# Side-chain substitutions in a nanobody against a UPF0102 protein

The target was the UPF0102 protein A2392_02100 from the Parcubacteria group, or possibly one domain of it. Its binding site combined a helical surface with neighboring strands.

Target sequence: MPKKQENKKTGDLGEEIAAKYLKNKGFSIVERNYRKKWGEIDVIARLSTEISIEAGKMGKNKQIGDVSYETGERIHFVEVKSVSYETKQMLELAVSHETYRPEERVDDFKLNQIRKAVETWIIEHNWCGEIQIDVIAVRMVPREKYATVKYIPNVIAE

Starting nanobody sequence: EVQLLESGGGEVQPGGSLRLSCAASGFTISSYLMSWYRQAPGKQREWVSEIDSGGRTKYAESVKGRFTISRDNAKNTLYLQMSSLRAEDTAVYYCAKELGGDSGEYFFHWGQGTLVTVKP

Backbone model:
């Protein structure tokens, strides 16, 4: 089935686009393609942007003792979902008309696999900070050499 | 219509040099983040270098010190000067235009690519 080959090629390019999107948004890529037999994580990233004084509204730079609050204290575990369209027009039509967008979601089984891999990563790296699971939807039109990205943060929220 | 046309690829011996060009039309390159990516046979496409609208450059660690990204705004052309080439640099090289949209969308355009082969 040619669809399986398209999805793999789409997935490989989609992950690179997602990683680049994260870098452009101020993330540092910690690791890619973290795999265990019970689950995997496409991209692991941390936001290295300085904590905004306006956002915190504390009396100071959110310093507690010698430790500074910064976005680098949160690890983002990112699932990348890719989908391909034949034309930009088809992509735009699908986005404007569809009420269900599987590329923006993670089903319960996959989410459980991601959670297991996250737990393993935390133990392996002795991570004591915050964590977050996100989705990046990458919509591609390979024939027109075009792609769009949608970032869906915090998909683990109940 | 956005077009990105890469050229300058070819065969070269290890330690050699090549200069890649990316002629852009349909937009002004100095207004965007412009990037080079590469894809070796059977491998994922990887980011190589970028130059932003202010002229700030960044490089992947594997190419730092050997590759130089630049642009000529009058010719609307992006360049990648490659030197001290290694077998591991063999790949198809792609020029890319990147733009973040107002509604949180992110757009990528890339070219057809130009093949660089470093022969042993």
């Amino acid at each position: 089935m040619p669809k399986k080959q398209e999805n793999k090629k789409t997935g490989d390019l989609g992950e690179e686009i997602a990683a680049k999107y994260l870098k452009n948004k101020g993330f540092s890529i910690v690791e890619r393609n973290y795999r265990k037999k019970w689950g995997e994580i496409d991209v692991i990233a941390r936001l290295s942007t300085e904590i905004s004084i306006e956002a915190g509204k504390m009396g100071k730079n959110k310093q507690i003792g010698d430790v500074s609050y910064e976005t680098g204290e949160r690890i983002h575990f990112v699932e990348v979902k890719s989908v391909s369209y034949e034309t930009k027009q088809m992509l735009e039509l699908a986005v404007s008309h569809e009420t269900y967008r599987p590329e923006e979601r993670v089903d319960d089984f996959k989410l459980n696999q991601i959670r297991k891999a996250v737990e393993t990563w935390i133990i392996e790296h002795n991570w004591c900070g915050e964590i977050q699971i996100d989705v990046i939807a990458v919509r591609m039109v390979p024939r027109e050499k075009y792609a769009t990205v949608k970032y869906i943060p915090n998909v683990i929220a109940e | 219509e956005v077009q990105l046309l890469e050229s300058g690829g070819g065969e070269v011996q290890p330690g050699g040099s090549l200069r890649l060009s990316c002629a852009a039309s349909g937009f002004t390159i100095s207004s965007y983040l412009m990037s080079w990516y590469r894809q070796a046979p059977g491998k994922q496409r990887e980011w190589v270098s970028e130059i932003d609208s202010g002229g700030r450059t960044k490089y992947a660690e594997s190419v730092k010190g050997r590759f130089t990204i630049s642009r000529d705004n009058a010719k609307n052309t992006l360049y990648l000067q490659m030197s001290s080439l290694r077998a591991e640099d063999t790949a198809v090289y792609y020029c890319a235009k990147e733009l973040g949209g107002d509604s949180g969308e992110y757009f990528f355009h890339w070219g057809q690519g130009t093949l660089v082969t470093v022969k042993p």

The helical part of the site included target Ile17, Lys20, Tyr21 and Asn24, and the strand part included Lys145 through Tyr151. The nanobody met this surface mainly with its third complementarity-determining region (CDR3) and framework. All substitutions were in this binder, numbered sequentially rather than by an antibody scheme. The structures and changes in binding all came from computation, not experiment.

Trial 1. Two CDR3 substitutions were combined: glutamate 98 to asparagine and glycine 104 to isoleucine. The glutamate had formed a salt bridge with target Lys20 and a hydrogen bond with Asn24, while the glycine grazed target Tyr21 and Val149. Predicted binding was reduced, and the starting design was kept. No reliable pose emerged; losing the charge pair was one plausible cause.

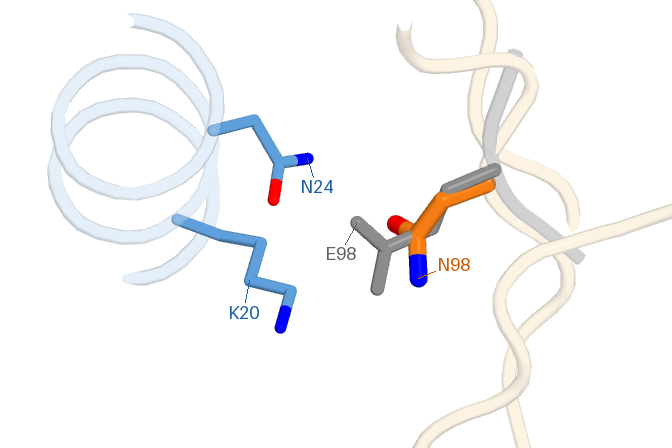
Glutamate 98 to asparagine, with the old side chain gray, the new one orange, and target Lys20 and Asn24 blue. Here and below, any dashes link polar atoms that lie close in one sampled model; the text follows the consensus of the predictions, so the two can differ.

Trial 2. CDR3 phenylalanine 107, which lay against target Tyr146 and Thr148, was changed to threonine. The variant was predicted to bind far more tightly and became the best design so far. Threonine kept only the Tyr146 contact, so added packing did not explain the gain. A smaller, more polar residue may have suited this strand surface.

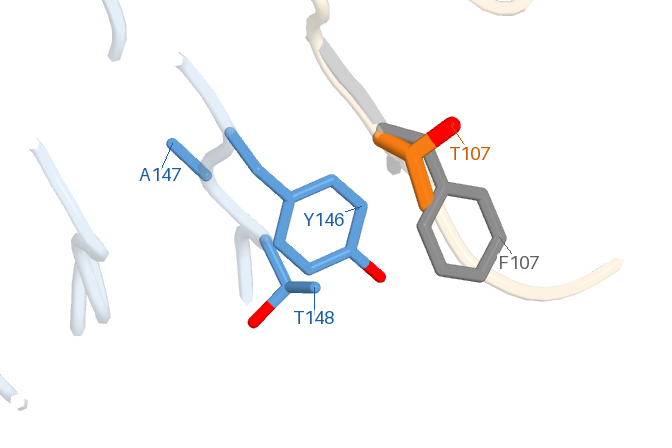
Phenylalanine 107 to threonine, beside target Tyr146, Ala147 and Thr148.

Trial 3. This trial paired leucine 99 to threonine with histidine 109 to tryptophan, both in CDR3. The leucine had no lasting target contact, and the histidine rested on target Tyr146. Predicted binding improved, and both substitutions were carried forward. Thr99 of the binder likewise made no lasting contact, whereas the tryptophan reached target Lys88 as well as Tyr146, suggesting a use for the larger ring without isolating its effect.

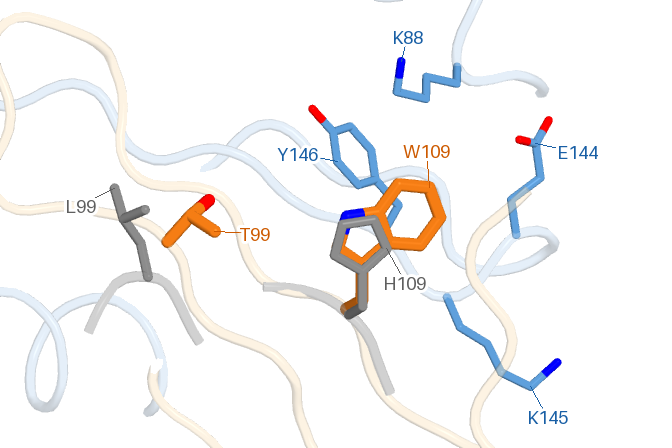
Histidine 109 to tryptophan and leucine 99 to threonine, with target Lys88 and Tyr146.

Trial 4. Glutamate 98 to histidine was combined with aspartate 102 to glutamate. The former residue had engaged target Lys20 and Asn24, while the latter, also in CDR3, only brushed target Lys25. The modelled interaction became far weaker than in the best design so far. No pose was dependable, possibly because histidine could not supply a negative charge opposite the lysine.

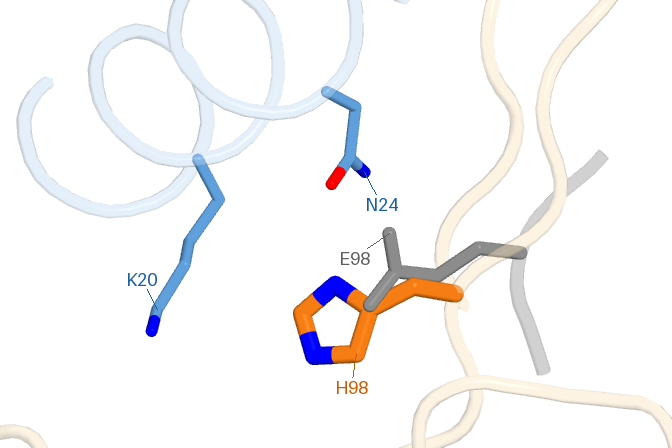
Glutamate 98 to histidine, near target Lys20 and Asn24.

Trial 5. In CDR1, leucine 33 to glutamate replaced a residue in marginal contact with target Lys20 and Asn24. The variant was predicted to bind worse, despite a new salt bridge to Lys20. Binder Glu50 and Glu98 already paired with that lysine, so a third carboxylate may have crowded like charges together.

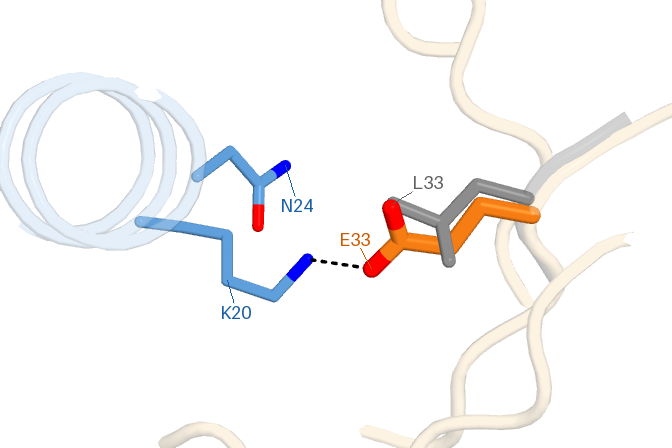
Leucine 33 to glutamate, near target Lys20 and Asn24.

Trial 6. Glutamate 98 to arginine accompanied tyrosine 106 to histidine. The glutamate had paired with target Lys20; the CDR3 tyrosine had touched target Tyr21 and Val149 and hydrogen-bonded to Asn24 and the Val149 backbone. Predicted binding was greatly reduced. The complex could not be modelled reliably, and repulsion between arginine and lysine probably contributed.

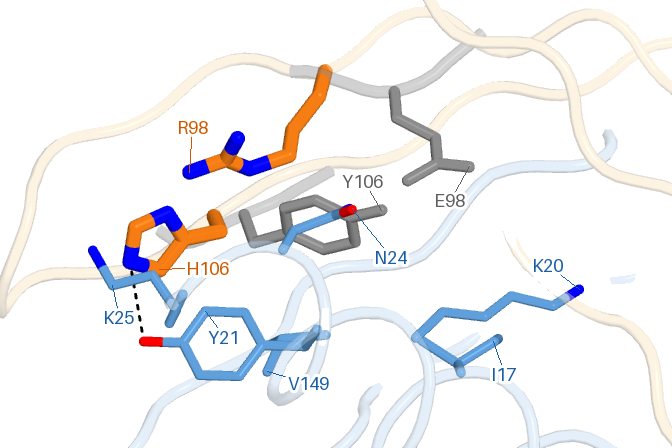
Tyrosine 106 to histidine and glutamate 98 to arginine, with target Lys20, Tyr21, Asn24 and Val149.

Trial 7. The substitutions were phenylalanine 108 to methionine and tryptophan 109 to leucine. The CDR3 phenylalanine had packed against target Ile17 and made a backbone hydrogen bond with Ala147; the tryptophan had touched target Lys88 and Tyr146. The modelled interface deteriorated. Methionine preserved both contacts and binder Thr107 gained one with target Thr148, but leucine lost Lys88. Either aromatic ring may have packed better than its replacement.

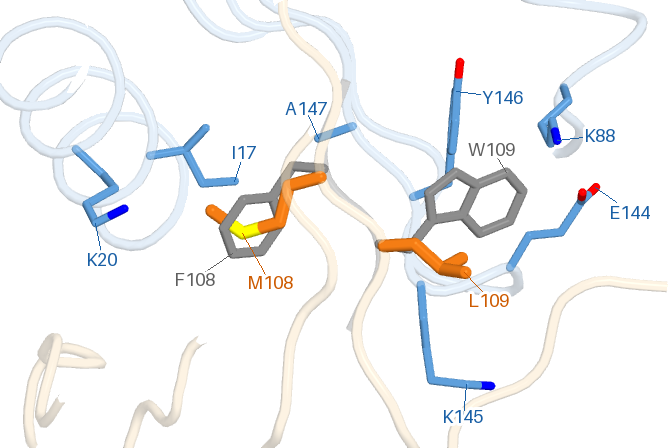
Phenylalanine 108 to methionine and tryptophan 109 to leucine, with target Ile17, Lys88 and Tyr146.

Trial 8. Phenylalanine 108 to arginine again altered the residue facing target Ile17. Predicted binding was sharply reduced, leaving no trustworthy pose. A positive charge was probably ill suited to a hydrophobic patch near target Lys20.

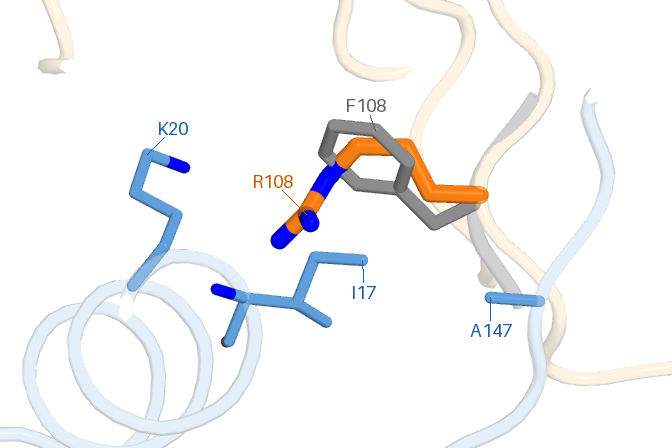
Phenylalanine 108 to arginine, overlaid on the earlier design's pose with target Ile17, Lys20 and Ala147.

Trial 9. Phenylalanine 108 to isoleucine put an aliphatic residue where the ring had met target Ile17. This variant was predicted to bind far more weakly, and its placement was uncertain. Hydrophobicity alone appeared insufficient: the short, β-branched side chain probably lacked the necessary reach and shape.

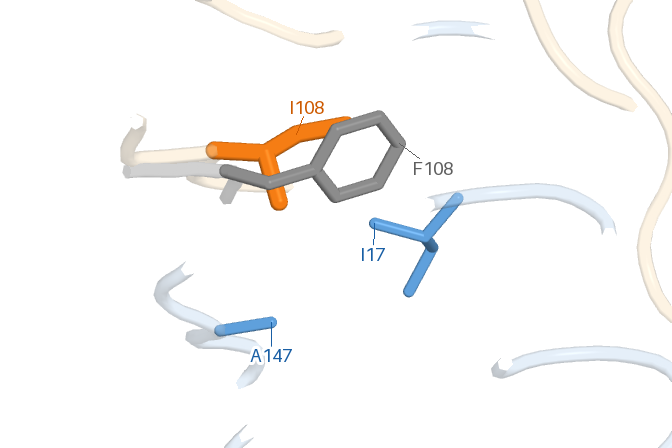
Phenylalanine 108 to isoleucine, beside target Ile17 and Ala147.

Trial 10. Phenylalanine 108 to valine and tryptophan 109 to lysine replaced the rings that touched target Ile17, Lys88 and Tyr146. The modelled interaction became much weaker. Valine kept the backbone bond to target Ala147, lysine hydrogen-bonded to the backbone of target Glu144, and binder Thr107 reached target Thr148. These contacts apparently could not replace the packing lost with both rings.

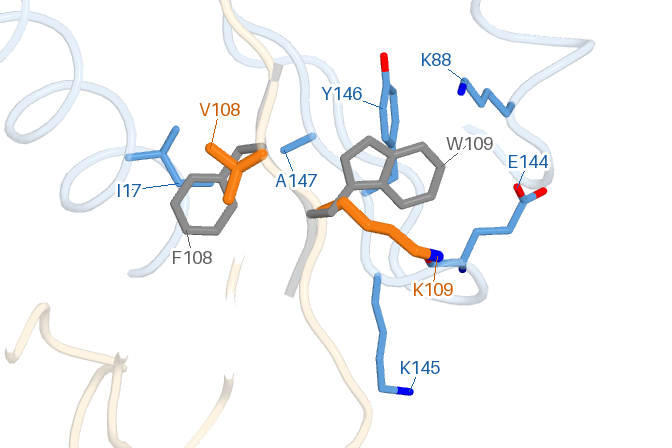
Phenylalanine 108 to valine and tryptophan 109 to lysine, with target Ile17, Lys88, Glu144 and Tyr146.

Trial 11. Glutamate 98 to lysine was paired with glutamate 105 to isoleucine. These CDR3 glutamates had formed salt bridges with target Lys20 and Arg139, respectively. The variant was predicted to bind far worse and had no well-defined pose. Removing both acids and placing a positive charge opposite Lys20 offered a likely explanation, although the effects could not be separated.

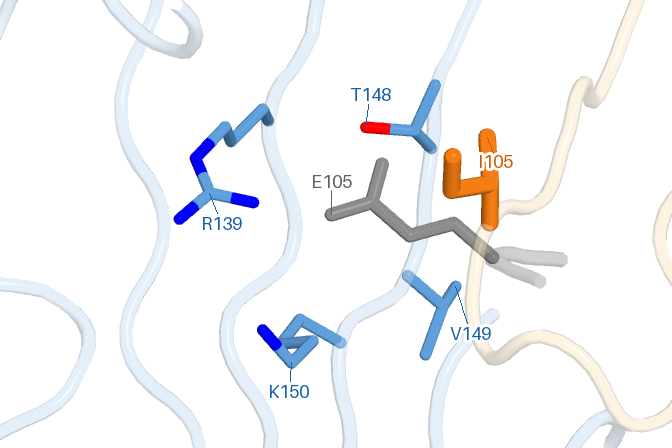
Glutamate 105 to isoleucine, overlaid on the earlier design's pose with target Arg139 and Lys150.

Trial 12. Aspartate 102, in glancing contact with target Lys25, was changed to isoleucine. Predicted binding was reduced. Isoleucine found no stable partner, although binder Tyr106 and Phe108 gained packing against target Asn24 and Lys20, respectively. The contacts did not explain the loss; perhaps this loop position preferred a small polar residue.

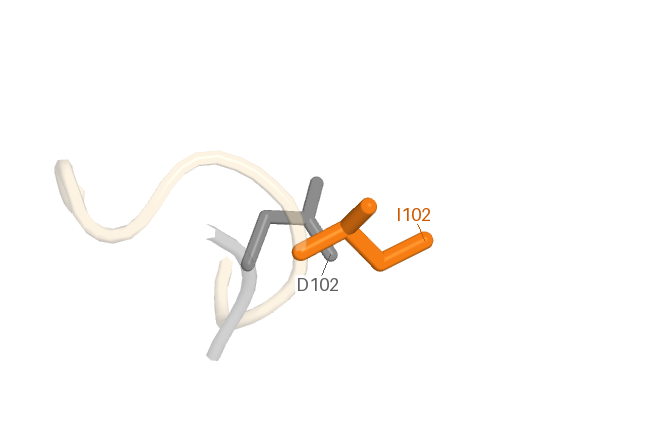
Aspartate 102 to isoleucine, with no target residue close enough to draw.

Trial 13. Tyrosine 106 to serine was combined with threonine 107 to glutamate. The tyrosine had contacted target Tyr21, Asn24 and Val149, and the threonine target Tyr146. The modelled interface improved, making this the best design so far. Serine kept the Tyr21 contact and Val149 backbone bond, while glutamate added a hydrogen bond to Tyr146. The backbone of binder Gly104 now bonded to target Tyr21, and binder Phe108 reached target Lys20 and Val149, though framework Trp47 and Trp110 lost some contacts. Together, the substitutions may have let CDR3 settle closer.

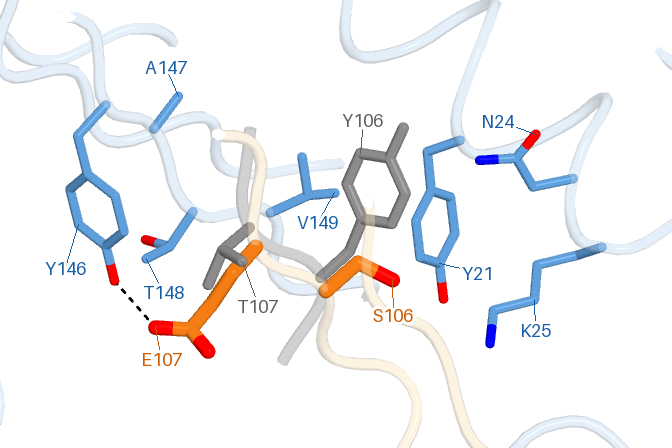
Tyrosine 106 to serine and threonine 107 to glutamate, with target Tyr21, Asn24, Tyr146 and Val149.

Trial 14. Glutamate 107 to phenylalanine accompanied phenylalanine 108 to aspartate. The glutamate had bonded to target Tyr146, and the original ring had lain against target Ile17, Lys20 and Val149. Predicted binding was greatly reduced. No convincing pose remained, plausibly because a charge faced a nonpolar patch while the neighboring hydrogen-bonding group was also removed.

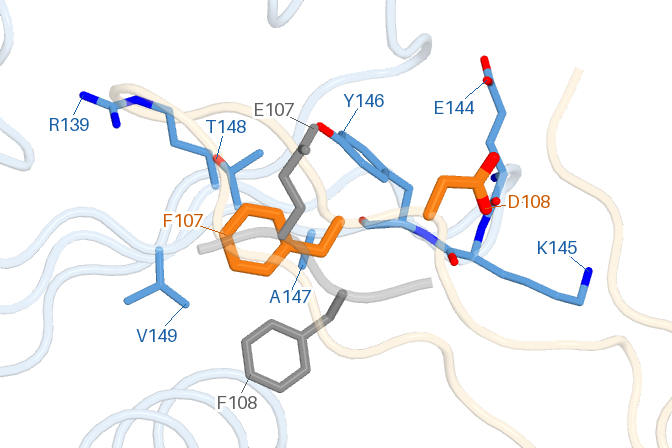
Phenylalanine 108 to aspartate and glutamate 107 to phenylalanine, overlaid on the earlier design's pose with target Tyr146 and Val149.

Trial 15. Glycine 104 to isoleucine was tried with phenylalanine 108 to aspartate. The glycine backbone had hydrogen-bonded to target Tyr21 and Tyr151, while the ring covered the patch around target Ile17. The modelled interaction became far weaker, with no reliable pose. The cost of burying aspartate and the loss of glycine's flexibility could both have contributed.

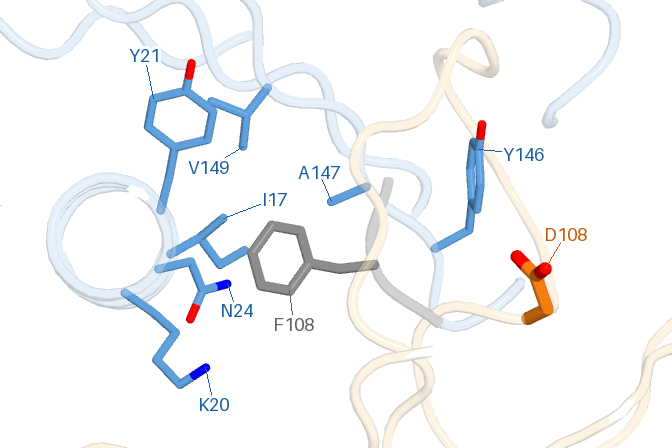
Phenylalanine 108 to aspartate, overlaid on the earlier design's pose with target Ile17, Lys20 and Val149.

Trial 16. Tryptophan 109, by then resting only on target Tyr146, was returned to histidine. The variant was predicted to bind more weakly. Histidine still touched Tyr146 and binder Trp110 regained some packing, but binder Gly101 lost its backbone hydrogen bond to target Lys25. This single substitution showed that tryptophan itself was preferred, perhaps for its broader surface.

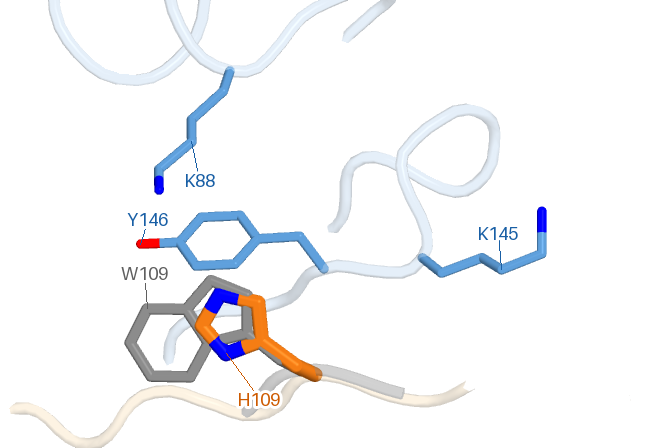
Tryptophan 109 to histidine, near target Lys88, Lys145 and Tyr146.

Trial 17. Serine 103 to arginine was combined with phenylalanine 108 to isoleucine. The CDR3 serine had skimmed target Gly65, and the ring had touched target Ile17, Lys20 and Val149. The modelled interface deteriorated severely. Arginine made no persistent contact, and isoleucine retained only Ile17 and the backbone bond to target Ala147. Binder Ser35 and Glu50 gained contacts with target Lys20, but hydrogen bonds to target Asn24 and Lys25 disappeared. As in trial 9, losing the ring probably mattered.

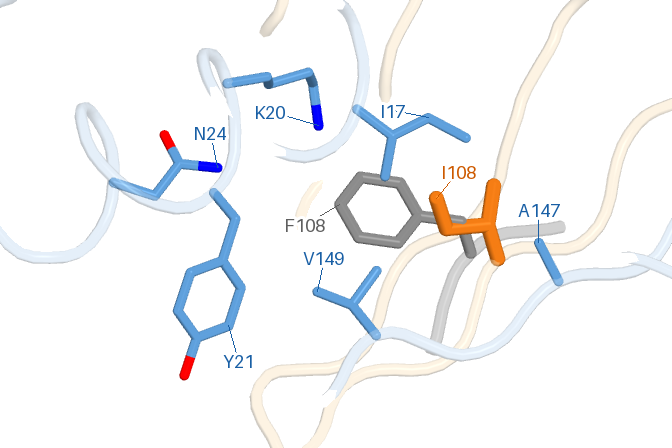
Phenylalanine 108 to isoleucine, among target Ile17, Lys20, Ala147 and Val149.

Trial 18. In CDR1, serine 35 to tyrosine enlarged a residue that only just reached target Lys20. Predicted binding was much reduced. Tyrosine packed against the lysine, which lost its salt bridge to binder Glu98 and its contact with binder Phe108. The bulky ring appeared to displace more valuable partners.

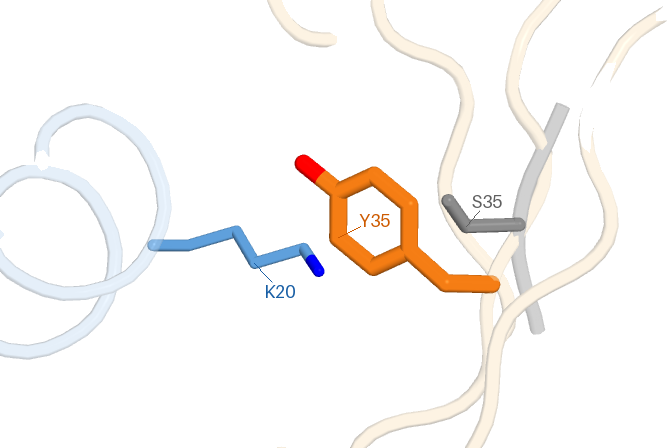
Serine 35 to tyrosine, beside target Lys20.

The best design overall came from trial 13. It differed from the start by leucine 99 to threonine, tyrosine 106 to serine, phenylalanine 107 to glutamate and histidine 109 to tryptophan. It was predicted to bind far better than the starting nanobody, and its interface was modelled with confidence.

Final nanobody sequence: EVQLLESGGGEVQPGGSLRLSCAASGFTISSYLMSWYRQAPGKQREWVSEIDSGGRTKYAESVKGRFTISRDNAKNTLYLQMSSLRAEDTAVYYCAKETGGDSGESEFWWGQGTLVTVKP

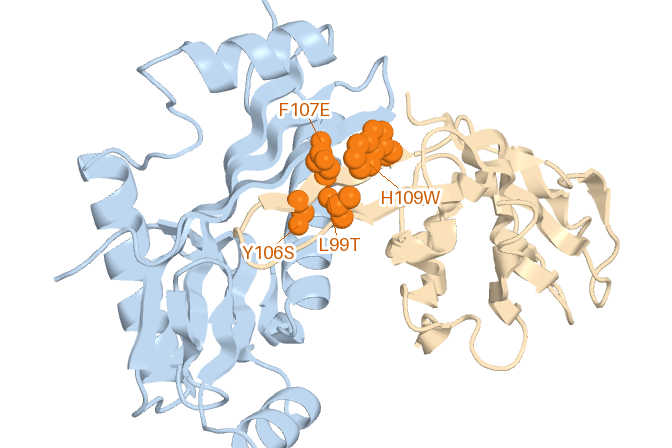
The final complex, with the target pale blue, the binder pale orange and side chains differing from the start as orange spheres.

The predictions favored a binder that paired its backbone with the target strand, through binder positions 104, 106, 108 and 110 opposite target Tyr151, Val149, Ala147 and Lys145. Among binder side chains, they favored phenylalanine at 108 over the target's Ile17 patch, tryptophan at 109 against target Tyr146, and a polar residue at 107, best as glutamate alongside serine at 106. Target Lys20 was met by binder Glu50 and Glu98, and every variant lacking Glu98 fared worse, although each carried a second substitution. The predictions argued against charged or β-branched residues at binder position 108, a hydrophobic replacement for aspartate at 102, and crowding the target lysine with another acid at 33 or a bulky ring at 35.